The target is a class I SAM-dependent methyltransferase from Arthrobacter crystallopoietes.

Target sequence: MKLTAGSVPLRVRRAVEMLALRPEQAVLEIGGGTGAAASLICAQLKTGRYLGIDRSEKAVAASRQRLAGFVDRGTAEVRRAALEHTALESDGPFGTAFAINVNLFWTRNAVDELRSIARVLTDDGVLRLFFEPPPGSPAQRIVEQVSVNLAKAGFESTCTIQPLGSSLLVAFHAVSANH

Starting binder sequence: MLKKMKIKIKGKKDEKHDVLLTMTIELEDGIIHVVQVFRSGNKPISEEELKKLVKKLMRRVKKVVEEINK

Folding the sequences together gives this model.
């Protein structure tokens, strides 16, 4: 499917649907990009709130512009930050944290980053990680590497792999277990 | 209710003595459920540790099977 300007990619639409958010939830997005997921999420929030972080100054500026109405009302905040260098403790707690195509979770040791996320989740909070594997990269490698990082960071997780148009969506569901 | 599913179990270990157990459950609708458990260690996994890891895997598999059967 070809998406027009201002439309939301299929991977983003499917991921947001899978979050199954309630209107009062506090939601954290890592690597929010230009705000595609955020626009869908904020439209369904009532008393809830959205915080998005991204390391790219250009992405953050675009996202703030896209979300201007939600930012003005206090529903959304977009912050330029790298997950590995930002303190989120005063921003929590979040019932849901998620990321779409944030490759650090499978290409690097991400244990410290995941522990930072765990600290800002509610007791029943969920981390959702979504990946559309790039051409030539087997979904199995993403599944294995993300699962190892999650486990080392104290999460229990499961994962699904499902069709996404002509591609695949790898979707993790992770909860922090106090072990 | 019984539905057809393809179940595979795999184990991997490395030179650091880390162990990863993976179970996949492939459904007829093309959705693949993956359950993994991981053990990090500085020495070879003992029989006792492996038994605990397998129990952990099966506990998570039970939850996935319950979700599949809804």
């Amino acid at each position: 499917m070809k998406l027009t300007a201002g439309s939301v990619p299929l991977r983003v639409r499917r991921a947001v649907e899978m979050l199954a958010l309630r209107p009062e939830q506090a939601v954290l997005e890592i690597g929010g990009g230009t705000g595609a997921a955020a626009s869908l999420i904020c439209a369904q929030l009532k008393t809830g709130r959205y915080l998005g972080i991204d390391r790219s100054e250009k992405a953050v500026a675009a996202s703030r512009q896209r979300l201007a109405g939600f930012v003005d009302r206090g529903t959304a905040e977009v912050r330029r930050a790298a997950l590995e260098h930002t303190a989120l403790e005063s921003d929590g707690p979040f019932g849901t944290a998620f990321a779409i195509n944030v490759n650090l979770f499978w290409t690097r040791n991400a244990v410290d980053e995941l522990r930072s996320i765990a600290r800002v989740l509610t007791d029943d909070g969920v981390l959702r990680l979504f990946f559309e594997p790039p051409p030539g990269s087997p979904a199995q490698r993403i599944v294995e590497q993300v699962s190892v990082n999650l486990a080392k960071a104290g999460f229990e997780s499961t994962c699904t792999i499902q069709p996404l148009g002509s591609s695949l969506l790898v979707a993790f569901h992770a909860v922090s277990a106090n072990h | 209710m019984l539905k057809k599913m393809k179940i595979k179990i795999k184990g991997k270990k490395d030179e650091k003595h880390d162990v990863l157990l993976t179970m996949t459950i492939e459904l007829e609708d093309g959705i693949i459920h993956v359950v993994q458990v991981f053990r990090s260690g500085n020495k070879p996994i003992s029989e006792e540790e492996l038994k605990k890891l397998v129990k952990k895997l099966m506990r998570r598999v039970k939850k996935v099977v319950e979700e599949i059967n809804k």

All structures and binding effects described here come from prediction rather than measurement.

Under Ile32Met, predicted affinity for the target holds steady. Position 32, on the binder's third strand, forms a backbone hydrogen bond with the target's Ile161, and methionine keeps it, as expected of a bond between main chains. Elsewhere, the binder's Val34 gains contact with Ile161, while its Lys12 stops resting against the target's Glu144. The starting sequence remains the working design.

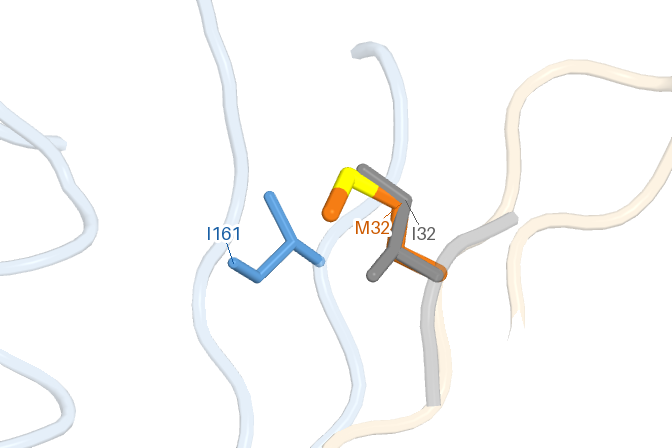
Ile32Met beside the target's Ile161, with the old side chain in gray, the new one in orange and the target in blue. Dashes in these pictures mark polar contacts in a single prediction; the text follows the consensus of the predictions, so the two can differ.

Here's the takeaway for Met23Ala: predicted binding improves. Neither residue at this position on the binder's second strand keeps a consistent contact with the target, and the only interface change is that the binder's Lys12 no longer lies against the target's Glu144. The contacts do not explain the gain, though a smaller side chain might help the binder's own fold settle. Met23Ala enters the working design.

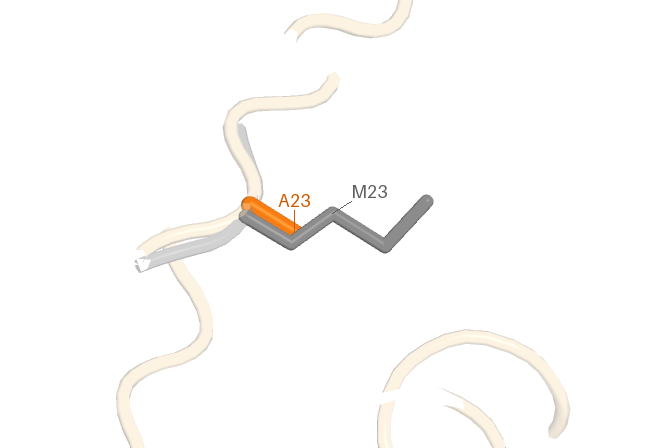
Met23Ala, with no target residue close enough to be drawn.

Against the target, the Arg60Leu variant is predicted to perform on par with the working design. Arg60, on the binder's helix, lies against the target's Glu156 and forms a salt bridge with it. Leucine is shorter and uncharged, and only grazes that glutamate. The bridge apparently adds little, as is common for charge pairs exposed to water. Arg60 stays.

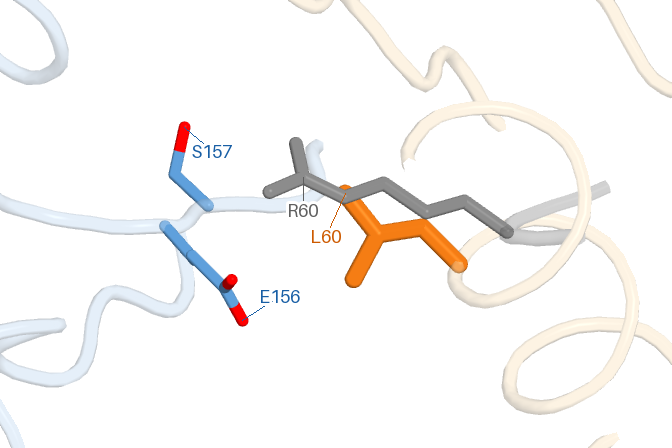
Arg60Leu with the target's Glu156 and Ser157.

Carrying Asp18Asn, the binder is expected to bind like the working design. Asp18, on the second strand, only brushes the target's Lys152, and the neutral asparagine has no lasting target contact. With so little interaction at this stage, removing the charge seems to cost little. The substitution is set aside.

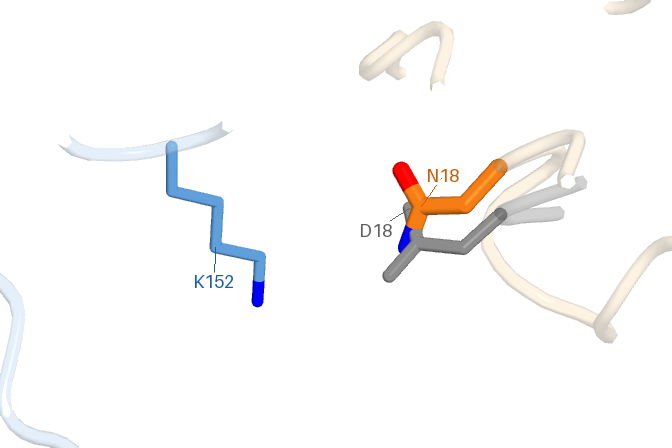
Asp18Asn near the target's Lys152.

Gly30Phe seems to leave predicted affinity intact. The glycine, on the binder's third strand, sits just within reach of the target's Ile161 and Pro163, whereas phenylalanine settles against Pro163. Aromatic rings often pair well with proline, but this contact at the end of the site brings no evident benefit, and Gly30 is retained.

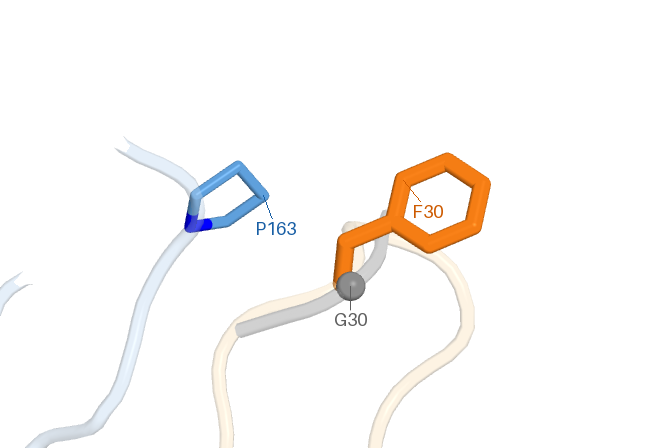
Gly30Phe with the target's Pro163.

For the Gln36Asn variant, the computed strength of binding persists. Gln36, on the third strand, rests against Ser147 of the target's helix and hydrogen-bonds to it. Asparagine offers the same amide on a shorter side chain and preserves both interactions, so the extra length appears unnecessary. The working design is unchanged.

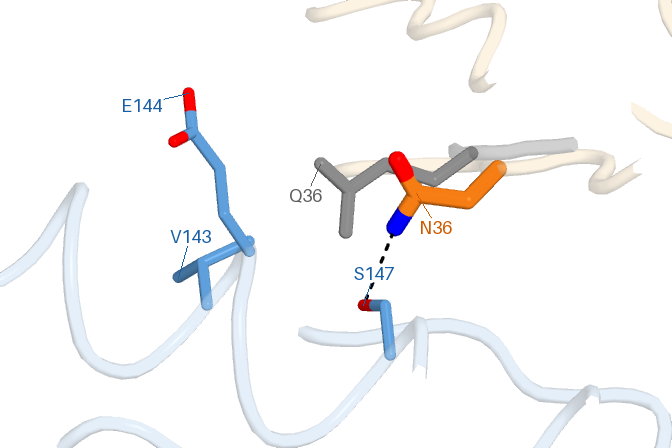
Gln36Asn with the target's Val143, Glu144 and Ser147.

Under Gln36Phe, predicted affinity drops sharply. Where glutamine fits against the target's Ser147 and hydrogen-bonds to it, phenylalanine leaves the binder without a reliably modelled placement, so there are no new contacts to interpret. A plausible inference is that the large, rigid ring cannot fit so close to the target's helix. The substitution is discarded.

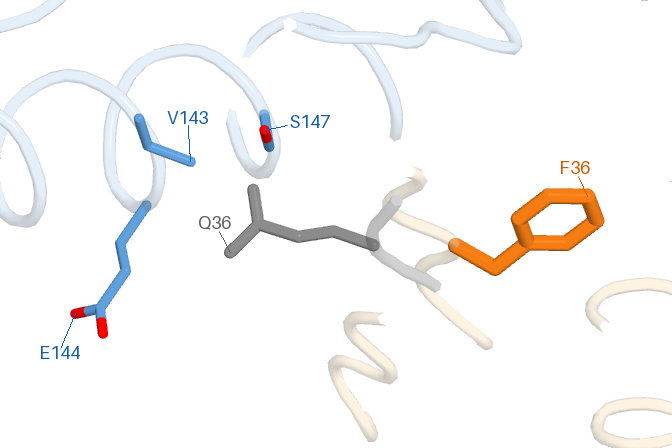
Gln36Phe with the target's Val143, Glu144 and Ser147.

With Phe38Glu, the takeaway is that predicted binding deteriorates greatly. Phe38, further along the third strand, covers Val148, Ala151 and Lys152 on the target's helix. Glutamate keeps only a glancing contact with Lys152, and the binder shifts on the target. Although a lysine might look like an invitation for an acid, this patch probably needs a nonpolar surface to cover its valine, its alanine and the lysine's hydrocarbon stem. Phe38 stays.

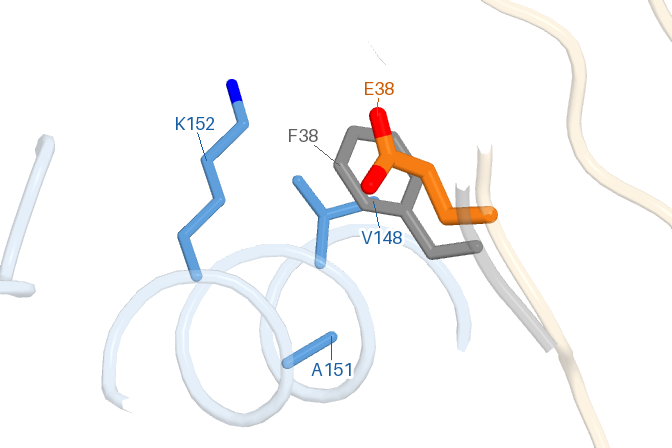
Phe38Glu with the target's Val148, Ala151 and Lys152.

The Asp18Leu variant performs worse against the target than the working design in the prediction. Leucine turns the aspartate's faint contact with the target's Lys152 into firm contact with both Ala151 and Lys152. However, the binder's Leu20 loses the target's Glu144, and its Phe38 loses Val148. Since asparagine is tolerated here, the lost charge is an unlikely cause; leucine may instead disturb its neighbors' fit. Asp18 is kept.

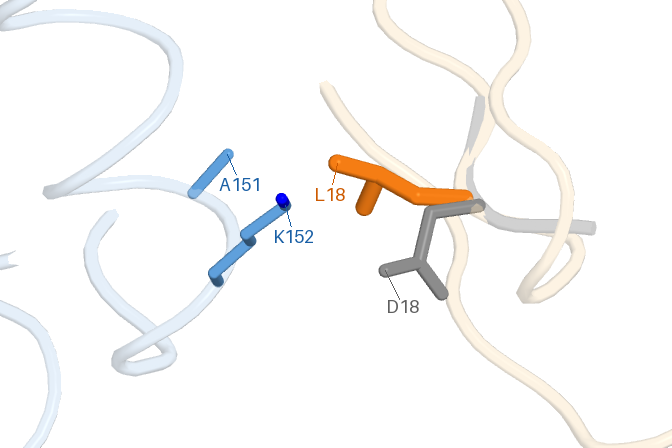
Asp18Leu with the target's Ala151 and Lys152, the old binder overlaid on the new pose.

Carrying Phe38Asp, the binder is predicted to bind worse than the working design. The ring's coverage of the target's Val148, Ala151 and Lys152 dwindles to a light touch on Ala151, and the binder's Leu20 also loses Val148. The binder's Arg60 trades its contact and salt bridge with the target's Glu156 for a hydrogen bond to the Ser157 backbone, while its Gln36 gains contact with Glu144. As with glutamate, uncovering the nonpolar patch is the likely cost, and the substitution is dropped.

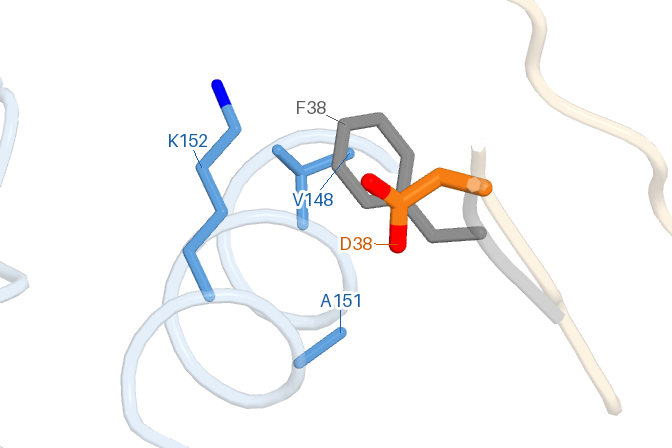
Phe38Asp with the target's Val148, Ala151 and Lys152.

Leu20Met appears to leave modelled affinity intact. Leu20, on the second strand, lies against the target's Glu144 and Val148, and methionine retains only Glu144. The binder's Arg60 also exchanges its salt bridge with the target's Glu156 for a hydrogen bond to the Ser157 backbone. A similarly sized nonpolar side chain seems an adequate stand-in, but it offers no advantage and Leu20 remains.

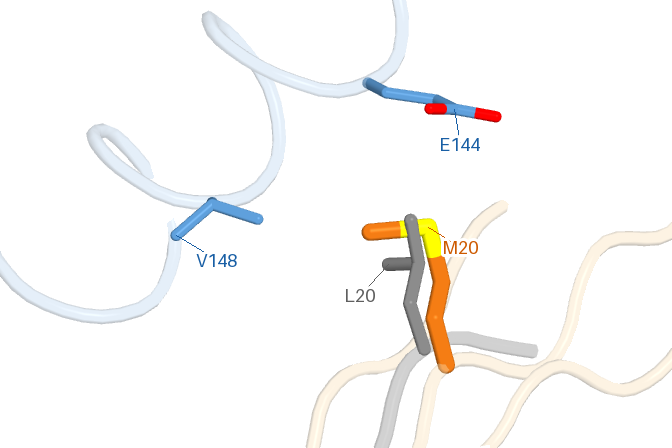
Leu20Met with the target's Glu144 and Val148.

For the Ser40Glu variant, the predicted strength of binding grows. Ser40, in the loop after the third strand, has no regular contact with the target, whereas the longer glutamate reaches Lys152 and lies against it. The binder's Arg60 also gains a hydrogen bond to the target's Ser157 backbone. Opposite charges may help, although no salt bridge is modelled for Glu40. Unlike an acid at position 38, this one approaches the lysine while leaving the phenylalanine in place. Ser40Glu joins Met23Ala in the working design.

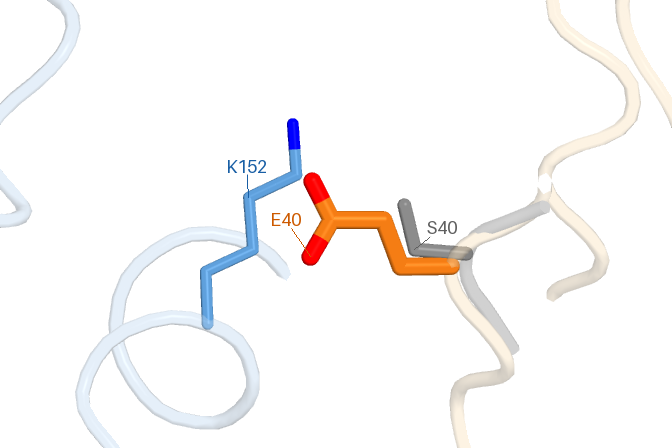
Ser40Glu with the target's Lys152.

Under Gln36Pro, computed affinity goes up. Proline gives up the hydrogen bond to the target's Ser147 but still rests against that residue, and it also reaches Ser157 on the target's strand. Elsewhere, the binder's Asp18 forms a salt bridge with the target's Lys152. Proline often disrupts strands, yet here its compact ring seems to suit the space between the target's helix and strand. Taken with asparagine and phenylalanine, this suggests that fit matters more at position 36 than hydrogen bonding. Gln36Pro is added to the working design.

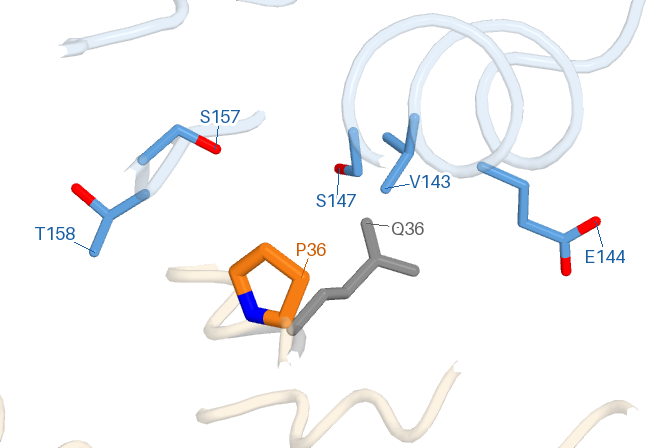
Gln36Pro with the target's Val143, Glu144, Ser147, Ser157 and Thr158.

The takeaway for Ile31Trp is that predicted binding holds steady. Ile31, on the third strand, leans on the target's Thr160, and tryptophan keeps that contact while extending to Gln162. There is evidently room for a large ring, but covering more of this polar surface seems to earn little. Ile31 stays.

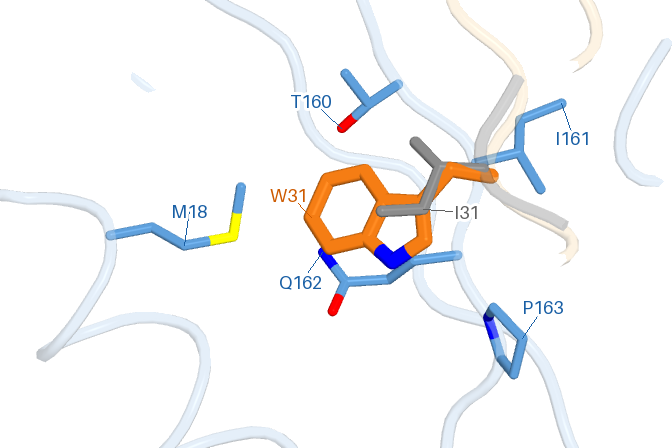
Ile31Trp with the target's Met18, Thr160, Ile161, Gln162 and Pro163.

Against the target, the Val64His variant is expected to match the working design. Val64, on the binder's helix, only skims the target's Thr158, while the larger histidine rests against it. The closer contact may be too peripheral to matter, and the substitution is not carried forward.

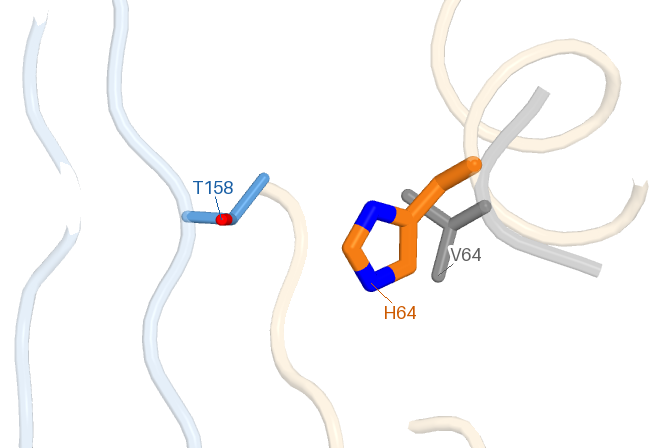
Val64His with the target's Thr158.

Carrying Ile31Val, the binder is predicted to bind like the working design. One carbon smaller, valine loses the contact with the target's Thr160 and just brushes Ile161 and Gln162. With both larger and smaller residues tolerated, the side chain at position 31 appears to contribute little. The working design keeps isoleucine.

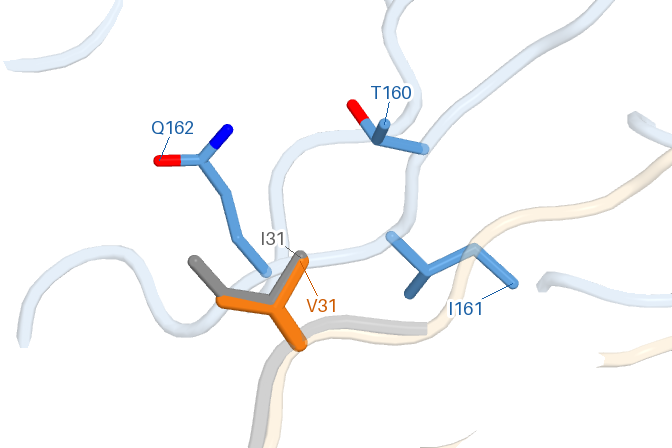
Ile31Val with the target's Thr160, Ile161 and Gln162.

Phe38Gln seems to diminish predicted affinity. Glutamine still contacts the target's Val148 and Ala151 but loses Lys152, and the binder's Leu20 loses Val148. Because this replacement is neutral, negative charge alone is unlikely to explain the losses at position 38. All three polar replacements lack the broad nonpolar face of phenylalanine, which stays in place.

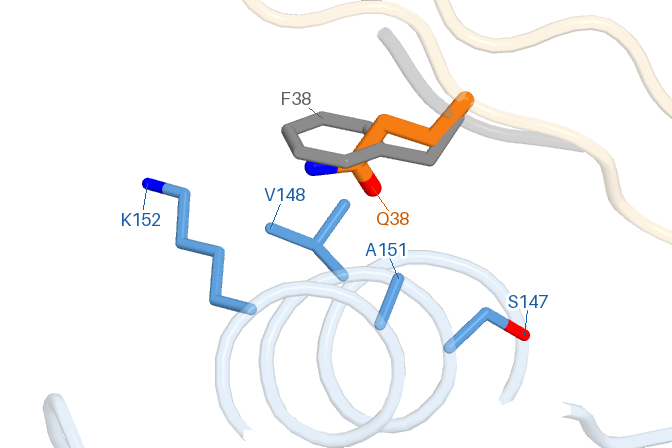
Phe38Gln with the target's Ser147, Val148, Ala151 and Lys152.

For the Ile32Val variant, the modelled strength of binding persists. Valine, like isoleucine, is well suited to a strand, and it preserves the backbone hydrogen bond with the target's Ile161. Together with the methionine result, this suggests that position 32 contributes mainly through its backbone. Ile32 is retained.

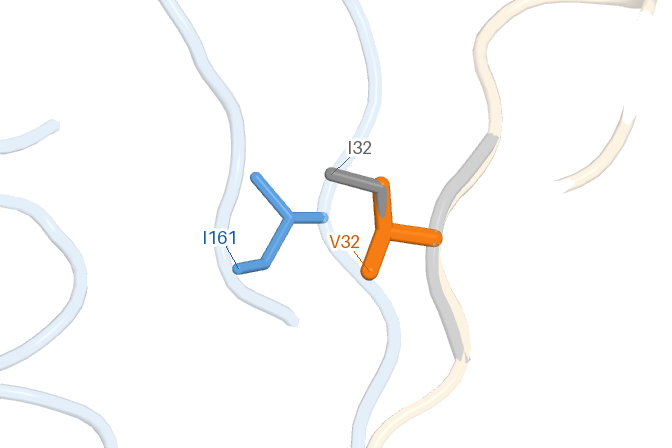
Ile32Val with the target's Ile161.

The best design overall is Met23Ala + Ser40Glu + Gln36Pro. It is predicted to bind far better than the starting design, with a confidently modelled interface.

Final binder sequence: MLKKMKIKIKGKKDEKHDVLLTATIELEDGIIHVVPVFREGNKPISEEELKKLVKKLMRRVKKVVEEINK

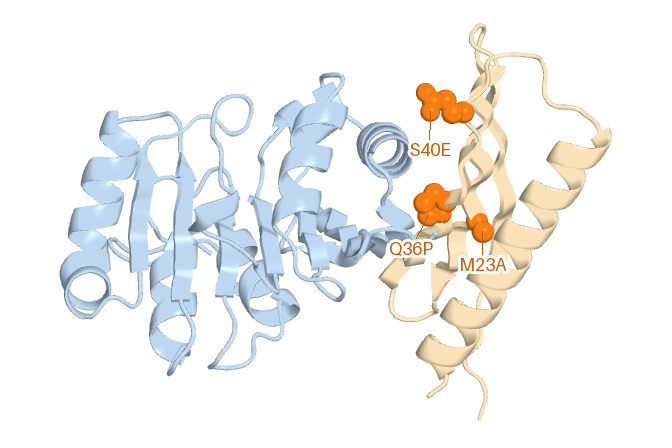
The whole final complex, with the target in pale blue, the binder in pale orange and the side chains that differ from the start as orange spheres.

For this target, the predictions favor a binder that pairs with an exposed strand while covering the neighboring helix. The binder's Ile32 and Val34 make backbone hydrogen bonds to the target's Ile161 and Cys159, with Val34 also nestling against Val143 and Cys159, and His33 against Thr160. Isoleucine, valine and methionine all serve at position 32.

The clearest side-chain preferences lie at binder positions 36 and 38. Position 36 favors a compact residue against the target's Ser147 and Ser157, with proline the best of those tried and the amides acceptable. Position 38 favors phenylalanine over the target's Val148, Ala151 and Lys152, supported by a medium-sized nonpolar residue at position 20. Around the target's Lys152, glutamate is favored at binder position 40 and aspartate is worth keeping at 18. Away from the interface, alanine is preferred to methionine at binder position 23, for reasons the contacts do not reveal.

The predictions argue against a bulky aromatic ring at binder position 36, acids or glutamine at 38, and leucine at 18. Extra contact from positions 30, 31 and 64 brings no predicted gain, and the salt bridge between the binder's Arg60 and the target's Glu156 appears dispensable.